# Substitutions in a minibinder against the ascorbate-specific PTS system EIIA component

Target sequence: MLSKYLSPQAILLQVPVKDWKEAVEMGGALLVDTGKCEPRYVDAMVRAVQDLGPYMVLAPGLSLAHARPEDGALQVGMSIVSLSTPVDFGSEANDPVQLVISFCGIDHSSHIEMLKSLAEFLVVEENQNLLKSSNSIEEILKAFQ

Starting binder sequence: MEDYLELFIEFLEFLEEYPDDDDFDYSFEALDYFLMNRSRKGGSPEDLDEILYDIIEKFEKRR

Modelled complex:
Amino acid sequence: MLSKYLSPQAILLQVPVKDWKEAVEMGGALLVDTGKCEPRYVDAMVRAVQDLGPYMVLAPGLSLAHARPEDGALQVGMSIVSLSTPVDFGSEANDPVQLVISFCGIDHSSHIEMLKSLAEFLVVEENQNLLKSSNSIEEILKAFQ
Amino acid sequence: MEDYLELFIEFLEFLEEYPDDDDFDYSFEALDYFLMNRSRKGGSPEDLDEILYDIIEKFEKRR
């Protein structure tokens, strides 16, 4: 169940940001604030976009922001930031991004389970629309049950 | 978006079944390789097979 990887403190909805960097930093800050990674992991997430380009933009409107375990991951975790105004990461195929979902992990099985749970949730269009447009964390957490 | 996510799920199912022989954890590198190299067309089964083949070769070389 996706609820096992997300707490209310790791969800921010309809956030106004100027650009992708602010969005990634907010998603990373949620991981730090919930004890999932160190602040340097957030710096590494930003550097990944800057240095490698927007490869983490998985699908239209969706970024899976992350760095490597050695960049300061402490345990498996996830955060969700939905944006009130979508931003460009630089992905020709998938911009603009409206959902910045950040994650970190420390081992093979736990982060695969987390990512698979997320993908299975999002493949349902109603669930995508929920994450993109809801203003209610409670509504989102209930959908994760 | 569904084609992209279905392709991603297939990739994750492949990683679940991929033998991790030792304490090596290739999944983080494999994820980044998948994300960097997947076709812009998305959902194509031929693109996924090529990506998975390349991942397997890459992991075998690291052993």
């Amino acid at each position: 169940m996706l609820s096992k990887y997300l707490s209310p403190q790791a969800i921010l909805l309809q956030v106004p940001v100027k650009d992708w960097k602010e969005a990634v930093e907010m998603g990373g800050a949620l991981l730090v604030d919930t004890g999932k990674c160190e602040p340097r992991y957030v710096d590494a997430m930003v550097r990944a976009v800057q240095d490698l380009g927007p490869y983490m933009v998985l699908a239209p409107g969706l970024s899976l922001a992350h760095a490597r375990p050695e960049d300061g991951a402490l345990q498996v975790g996830m955060s969700i930031v939905s944006l009130s105004t979508p931003v460009d990461f630089g992905s020709e195929a998938n911009d603009p991004v409206q959902l910045v979902i950040s994650f970190c992990g420390i081992d093979h099985s736990s982060h695969i389970e987390m990512l698979k749970s997320l993908a299975e949730f999002l493949v349902v269009e109603e669930n995508q629309n929920l994450l993109k447009s809801s203003n209610s964390i409670e509504e989102i957490l209930k959908a994760f049950q | 978006m569904e084609d992209y996510l279905e392709l991603f799920i297939e990739f994750l199912e492949f990683l679940e079944e991929y033998p991790d022989d030792d304490d090596f954890d290739y999944s983080f590198e494999a994820l980044d390789y998948f994300l960097m190299n997947r076709s812009r067309k998305g959902g194509s089964p031929e693109d996924l097979d090529e990506i998975l083949y390349d991942i397997i070769e890459k992991f075998e070389k690291r052993r």

All structures and binding outcomes here were predicted by computation, not measured in a laboratory.

## Glutamate 16 to aspartate, leucine 35 to tyrosine, arginine 38 to tryptophan

This variant showed poorer predicted binding than the starting design. Binder Asp16 kept the salt bridge to target Lys116, and Tyr35 reached target His66. However, Trp38 lost arginine's hydrogen bond to the backbone of target Leu58, and binder Asp32 separated from target Tyr55, either of which may have mattered.

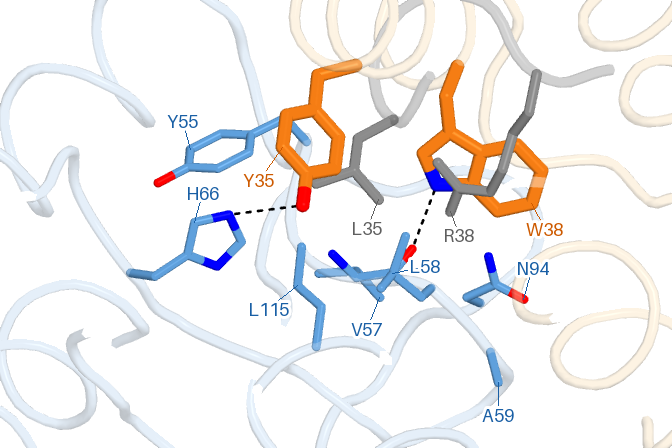
Leucine 35 to tyrosine and arginine 38 to tryptophan (old side chains gray, new orange), with target Tyr55, Val57, Leu58 and His66 in blue. Here and below, any dashes link polar atoms that lie close in one sampled model; a bond that most other predictions lack is treated as absent in the text.

## Glutamate 6 to leucine, glutamate 13 to glutamine

The way I see it, this pair was a non-event for predicted binding. Binder Leu6 settled against target Val123, while Gln13 gave up both a salt bridge to target Lys116 and a likely repulsion from target Glu120. These effects may have cancelled.

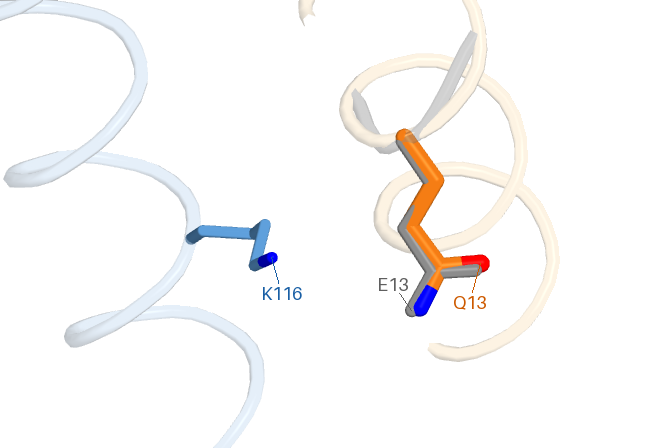
Glutamate 13 to glutamine, with target Lys116.

## Phenylalanine 8 to isoleucine, leucine 31 to alanine, aspartate 32 to serine

Next to the running best, this variant was predicted to bind far worse, and it could not be placed reliably. Binder Phe8 had covered target Leu58, Leu64, Leu115 and Ala119, Leu31 had touched target Phe103, and Asp32 had hydrogen-bonded to target Tyr55 and His66. Shrinking all three probably removed too much of the interface.

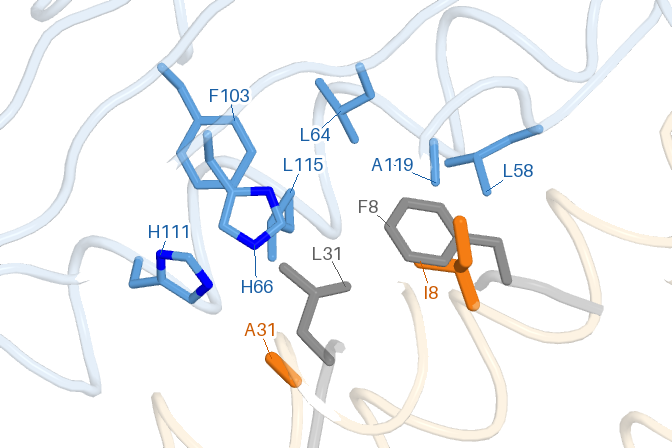
Phenylalanine 8 to isoleucine and leucine 31 to alanine, with target Leu58, Leu64, Phe103 and Leu115.

## Phenylalanine 28 to tryptophan, leucines 31 and 35 to isoleucine

This variant showed essentially unchanged predicted binding. Binder Trp28 spread onto target His66, Arg68 and Phe103 and hydrogen-bonded to the backbone of target Asp107, while both isoleucines found new hydrophobic partners. Lost hydrogen bonds to target Tyr55 and His108 may have offset this.

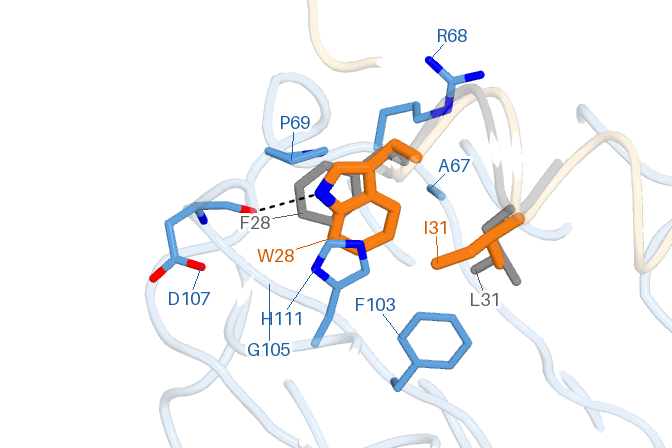
Phenylalanine 28 to tryptophan and leucine 31 to isoleucine, with target Arg68, Pro69, Phe103 and Asp107.

## Leucine 15 to lysine, aspartate 32 to asparagine, arginine 38 to serine

I counted this variant as a loss for predicted binding. Binder Lys15 still touched target Ile112 but lost the backbone hydrogen bond to target His108. Neutral Asn32 kept the bond to target His66 but not to Tyr55, and Ser38 fell short of the target altogether. Weaker hydrogen bonding was a plausible cause.

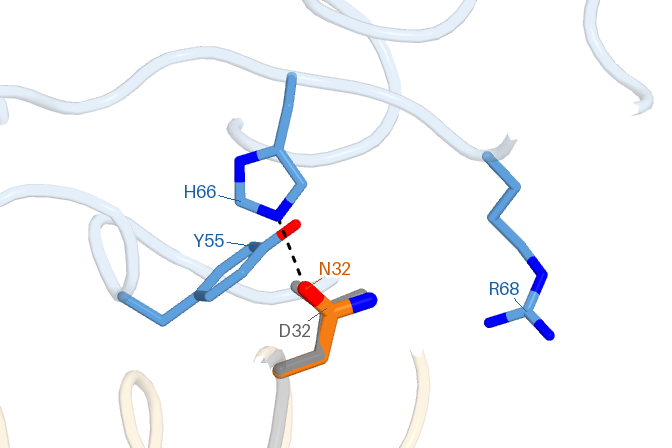
Aspartate 32 to asparagine, with target Tyr55, His66 and Arg68.

## Aspartate 25 to arginine, methionine 36 to valine

Next to the running best, still the starting design, this variant was predicted to bind about equally well. Binder position 25 made no lasting contact with either charge, and the smaller Val36 still reached target Tyr55.

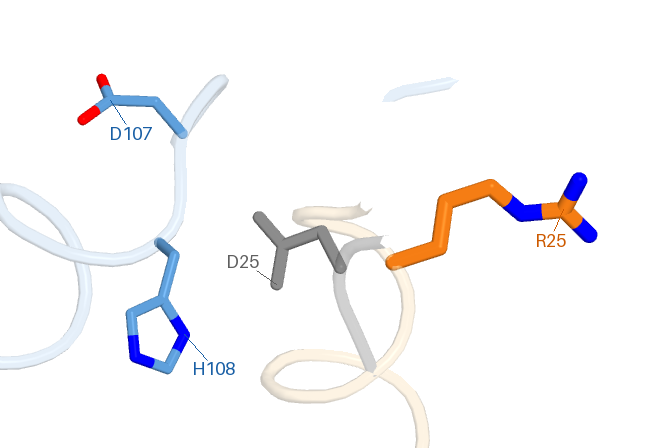
Aspartate 25 to arginine, with target Asp107 and His108.

## Leucine 5 to isoleucine, proline 19 to leucine, aspartate 20 to serine

This variant showed better predicted binding and became the running best. In the binder's first helix, Ile5 added target Leu58 and Ala119 to its contacts with Leu122 and Val123. In the binder's loop, Leu19 took over from Leu15 in making a backbone hydrogen bond to target His108, which Ser20 only grazed. Better hydrophobic fit or a loop freed from proline could have helped.

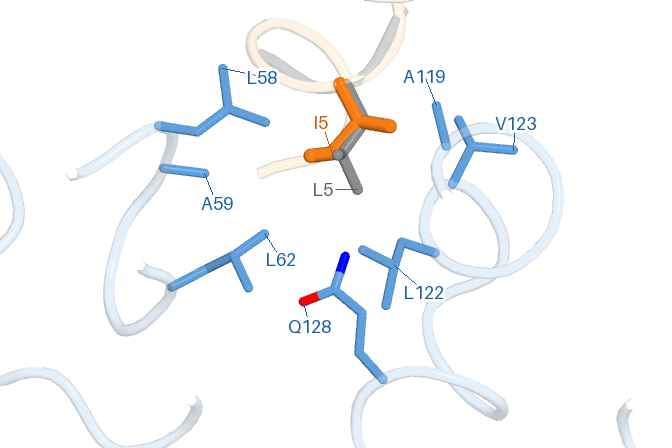
Leucine 5 to isoleucine, with target Leu58, Ala119, Leu122 and Val123.

## Leucine 35 to phenylalanine, arginine 38 to methionine

To my eye, this pair was neutral for predicted binding. Binder Phe35 extended from target Tyr55 onto Leu58, Leu64 and His66, perhaps compensating for the hydrogen bonds to the target backbone that Met38 no longer made.

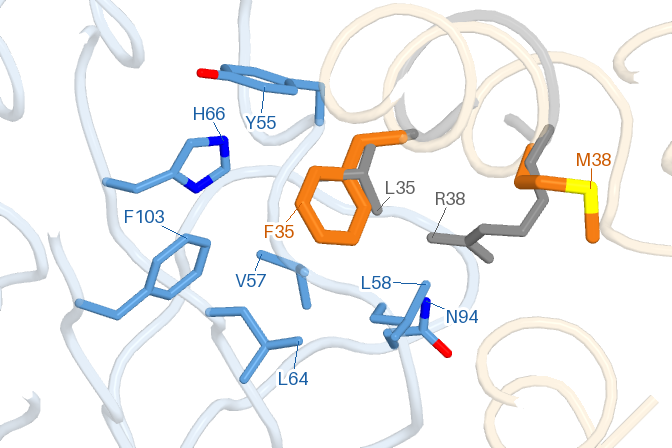
Leucine 35 to phenylalanine and arginine 38 to methionine, with target Tyr55, Val57, Leu58 and Leu64.

## Leucine 12 to phenylalanine, glutamate 13 to proline, leucine 35 to arginine

Against the running best, this variant was predicted to bind far worse, and no dependable complex emerged. Proline could have disrupted the first helix, Phe12 could have crowded target Leu115 and Lys116, and Arg35 put a charge where leucine had lain against target Tyr55. These explanations could not be separated.

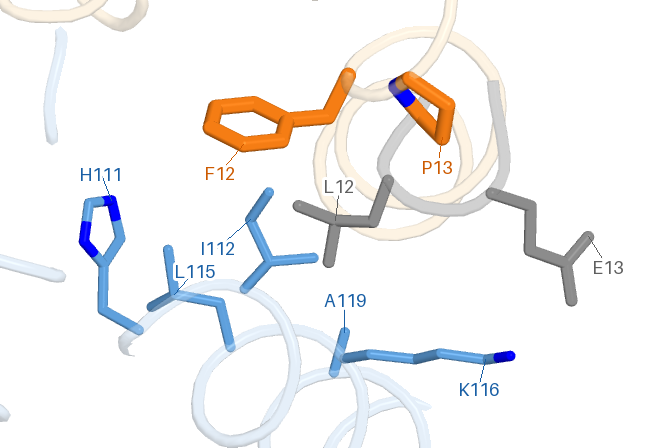
Leucine 12 to phenylalanine and glutamate 13 to proline, with target Ile112, Leu115 and Lys116.

## Glutamate 2 to lysine, glutamate 16 to leucine

This variant showed about the same predicted binding. Binder Leu16 lost the salt bridge to target Lys116 but stayed against target Ile112, and Lys2 had no stable partner. The salt bridge therefore seemed dispensable.

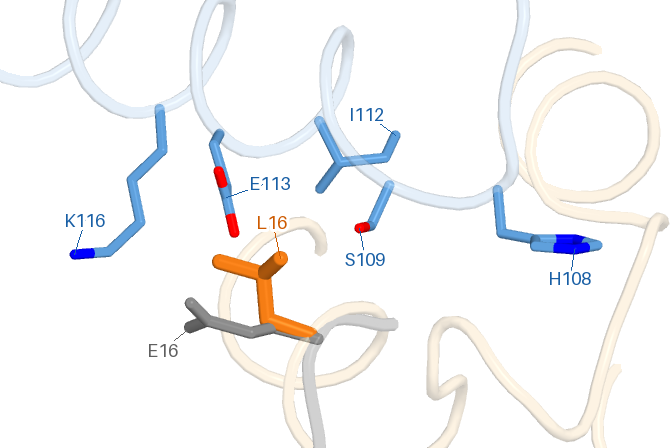
Glutamate 16 to leucine, with target Ile112, Glu113 and Lys116.

## Methionine 1 to glycine, glutamate 16 to aspartate, phenylalanine 34 to alanine

As I see it, these substitutions were a non-event for predicted binding. Binder Asp16 preserved the salt bridge to target Lys116. Removing the binder's Met1 and Phe34 side chains cost apparently minor contacts with target Pro60 and Leu58.

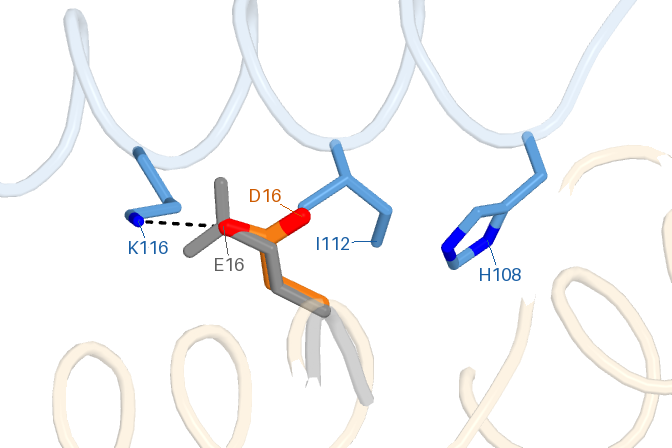
Glutamate 16 to aspartate, with target Ile112 and Lys116.

## Phenylalanine 28 to methionine, serine 39 to threonine

Next to the running best, this variant was predicted to bind better, and both substitutions were kept. Flexible binder Met28 held target Pro69 and His111 but released Gly105, Ile106 and Asp107. Binder Phe24 gained contact with target Gly105, and Thr39 with target Tyr55. The slimmer methionine may have let its neighbours settle, though threonine could equally have been responsible.

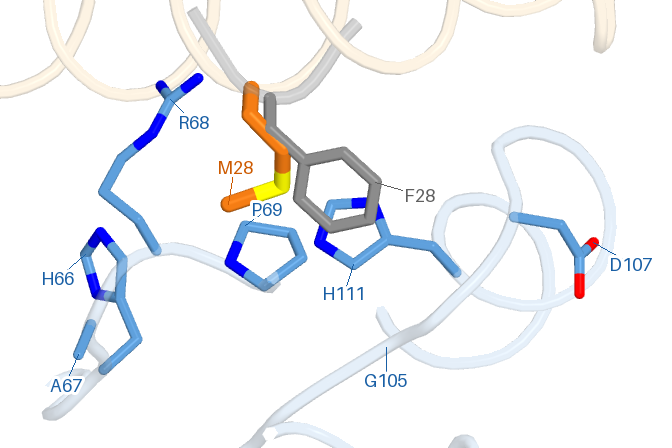
Phenylalanine 28 to methionine, with target Pro69, Gly105 and His111.

## Glutamate 6 to threonine, glutamate 16 to asparagine, leucine 35 to threonine

This variant showed poorer predicted binding. Binder Thr6 drew back from target Val123, Asn16 lost the salt bridge to target Lys116, and Thr35 traded packing against target Tyr55 for a hydrogen bond to its backbone. Since losing that salt bridge had been tolerated earlier, reduced packing seemed the likelier cause.

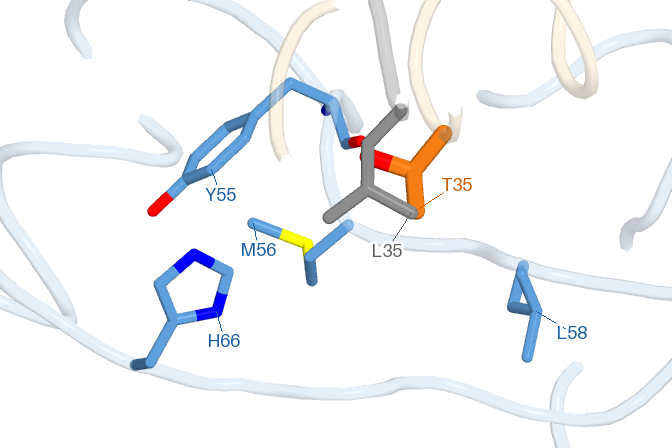
Leucine 35 to threonine, with target Tyr55, Met56 and Leu58.

## Aspartate 21 to glutamate, aspartate 32 to tyrosine, leucine 35 to methionine

I judged this variant a loss for predicted binding. Binder Glu21 kept aspartate's hydrogen bonds, and Tyr32 and Met35 both touched more of the target. Yet Tyr32 exchanged hydrogen bonds to the side chains of target Tyr55 and His66 for bonds to the backbone of His66 and Arg68. The added bulk may have been poor compensation for a well-placed carboxylate.

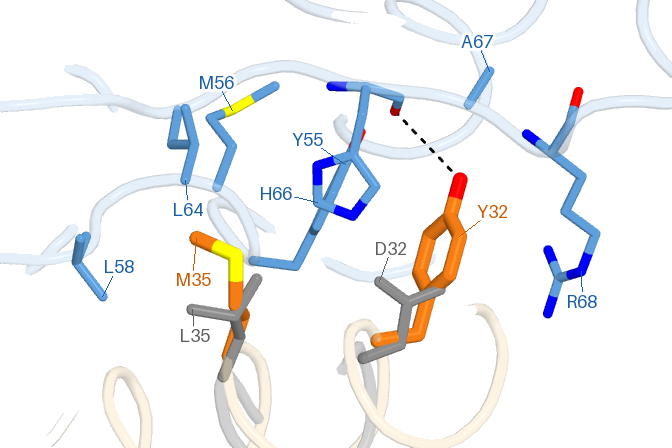
Aspartate 32 to tyrosine and leucine 35 to methionine, with target Tyr55, Leu58, His66 and Arg68.

## Glutamate 2 to lysine, tyrosine 4 to lysine, arginine 38 to leucine

Compared with the running best, this variant was predicted to bind better and was carried forward. Binder Lys2 removed a negative charge near target Glu125, and position 4 shifted from target Ala59 and Pro60 to Leu58. Position 38 only brushed target Leu58 before and after. Reduced repulsion may have helped, although Lys2 had also appeared in a neutral variant, when binder Glu2 was not close to that charge.

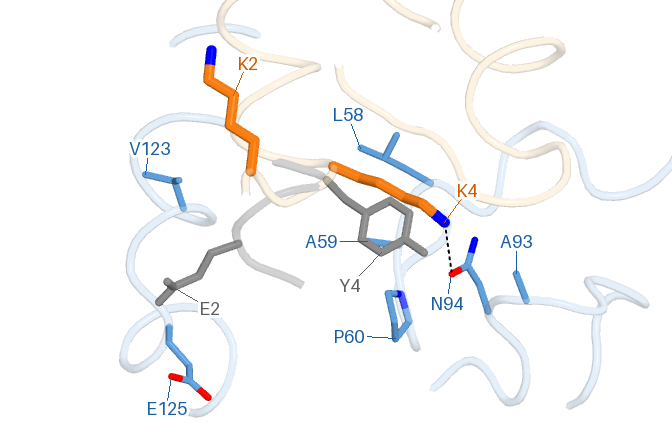
Tyrosine 4 and glutamate 2 to lysine, with target Leu58, Pro60 and Glu125.

## Aspartate 3 to threonine, phenylalanine 24 to tryptophan, arginine 40 to alanine

This variant showed better predicted binding and became the running best. Binder Trp24 kept phenylalanine's contacts with target Pro69, Gly105 through His108, and His111. It also hydrogen-bonded to the backbone of target Ile106, which an indole can do and a phenyl ring cannot. Binder Thr3 and Ala40 made no lasting contacts, so tryptophan was the likeliest contributor, though it was never tested alone.

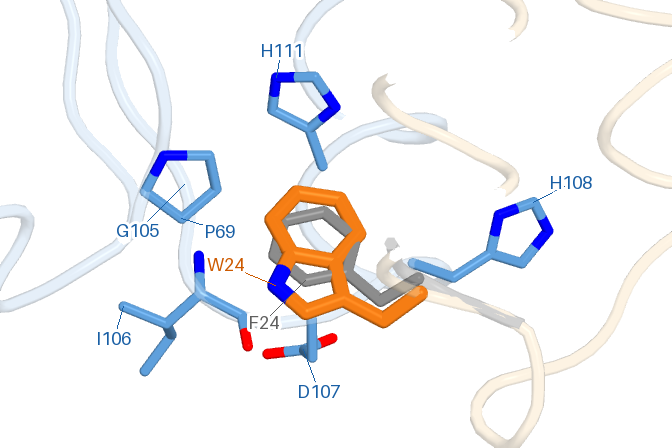
Phenylalanine 24 to tryptophan, with target Pro69, Ile106, His108 and His111.

## Leucine 19 to tyrosine, serine 27 to alanine, aspartate 32 to serine

The way I see it, this variant was a large loss for predicted binding. Binder Tyr19 kept the backbone hydrogen bond to target His108, but Ala27 lacked the hydroxyl that had also bonded there. Binder Ser32 lost the hydrogen bonds to target Tyr55 and His66 and a salt bridge to target Arg68. Stripping both polar sites probably explained the drop.

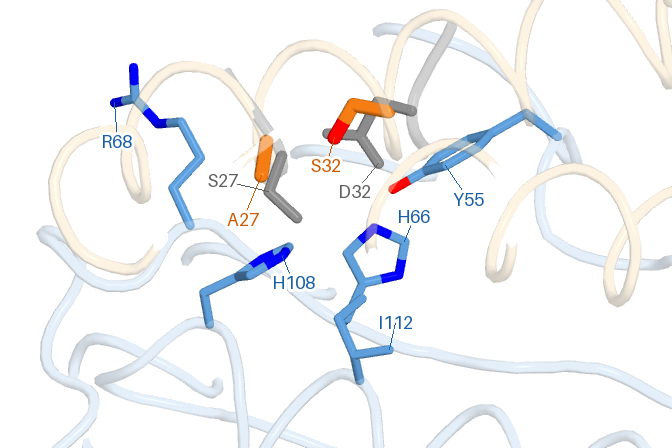
Aspartate 32 to serine and serine 27 to alanine, with target Tyr55, His66, Arg68 and His108.

## The final design and what the target wants

The overall best was the variant that introduced Thr3, Trp24 and Ala40. It had inherited Lys2, Lys4, Ile5, Leu19, Ser20, Met28, Leu38 and Thr39, and was predicted to bind far better than the starting design, with a confidently modelled interface.

Final binder sequence: MKTKIELFIEFLEFLEEYLSDDDWDYSMEALDYFLMNLTAKGGSPEDLDEILYDIIEKFEKRR

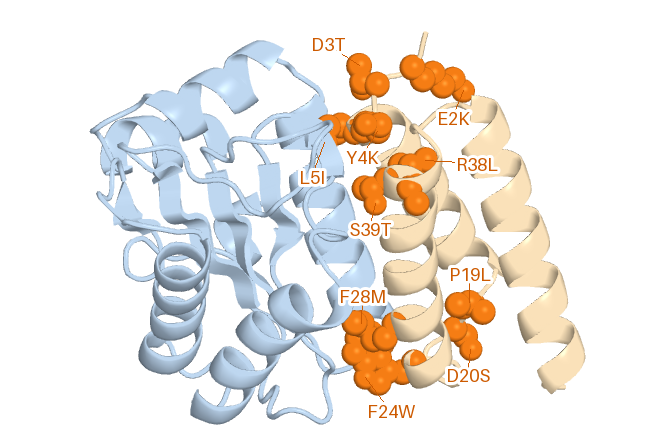
The final complex, with the target pale blue, the binder pale orange and the substituted side chains as orange spheres.

Along the binder's first helix, the predictions favored hydrophobic side chains: Ile5, Phe8, Ile9 and Leu12 covered target Leu58, Leu64 and the helix face from Leu115 to Val123. On the second helix, they favored tryptophan at 24 and methionine at 28 beside target Pro69 and His111, with sizeable nonpolar residues at 31 and 35 facing target Phe103 and Tyr55.

They also favored specific polar partners, with binder Ser27 bonded to target His108 and binder Asp32 engaging target Tyr55, His66 and Arg68. Every variant that replaced Asp32 fared worse, although each carried other substitutions. The binder's salt bridges to target Lys116 and its arginine at 38 appeared replaceable.

The predictions argued against shrinking the central hydrophobic residues, placing proline in the first helix, or making position 35 polar or charged, and possibly against an acidic residue near target Glu125. Broader contact alone did not reliably improve predicted binding.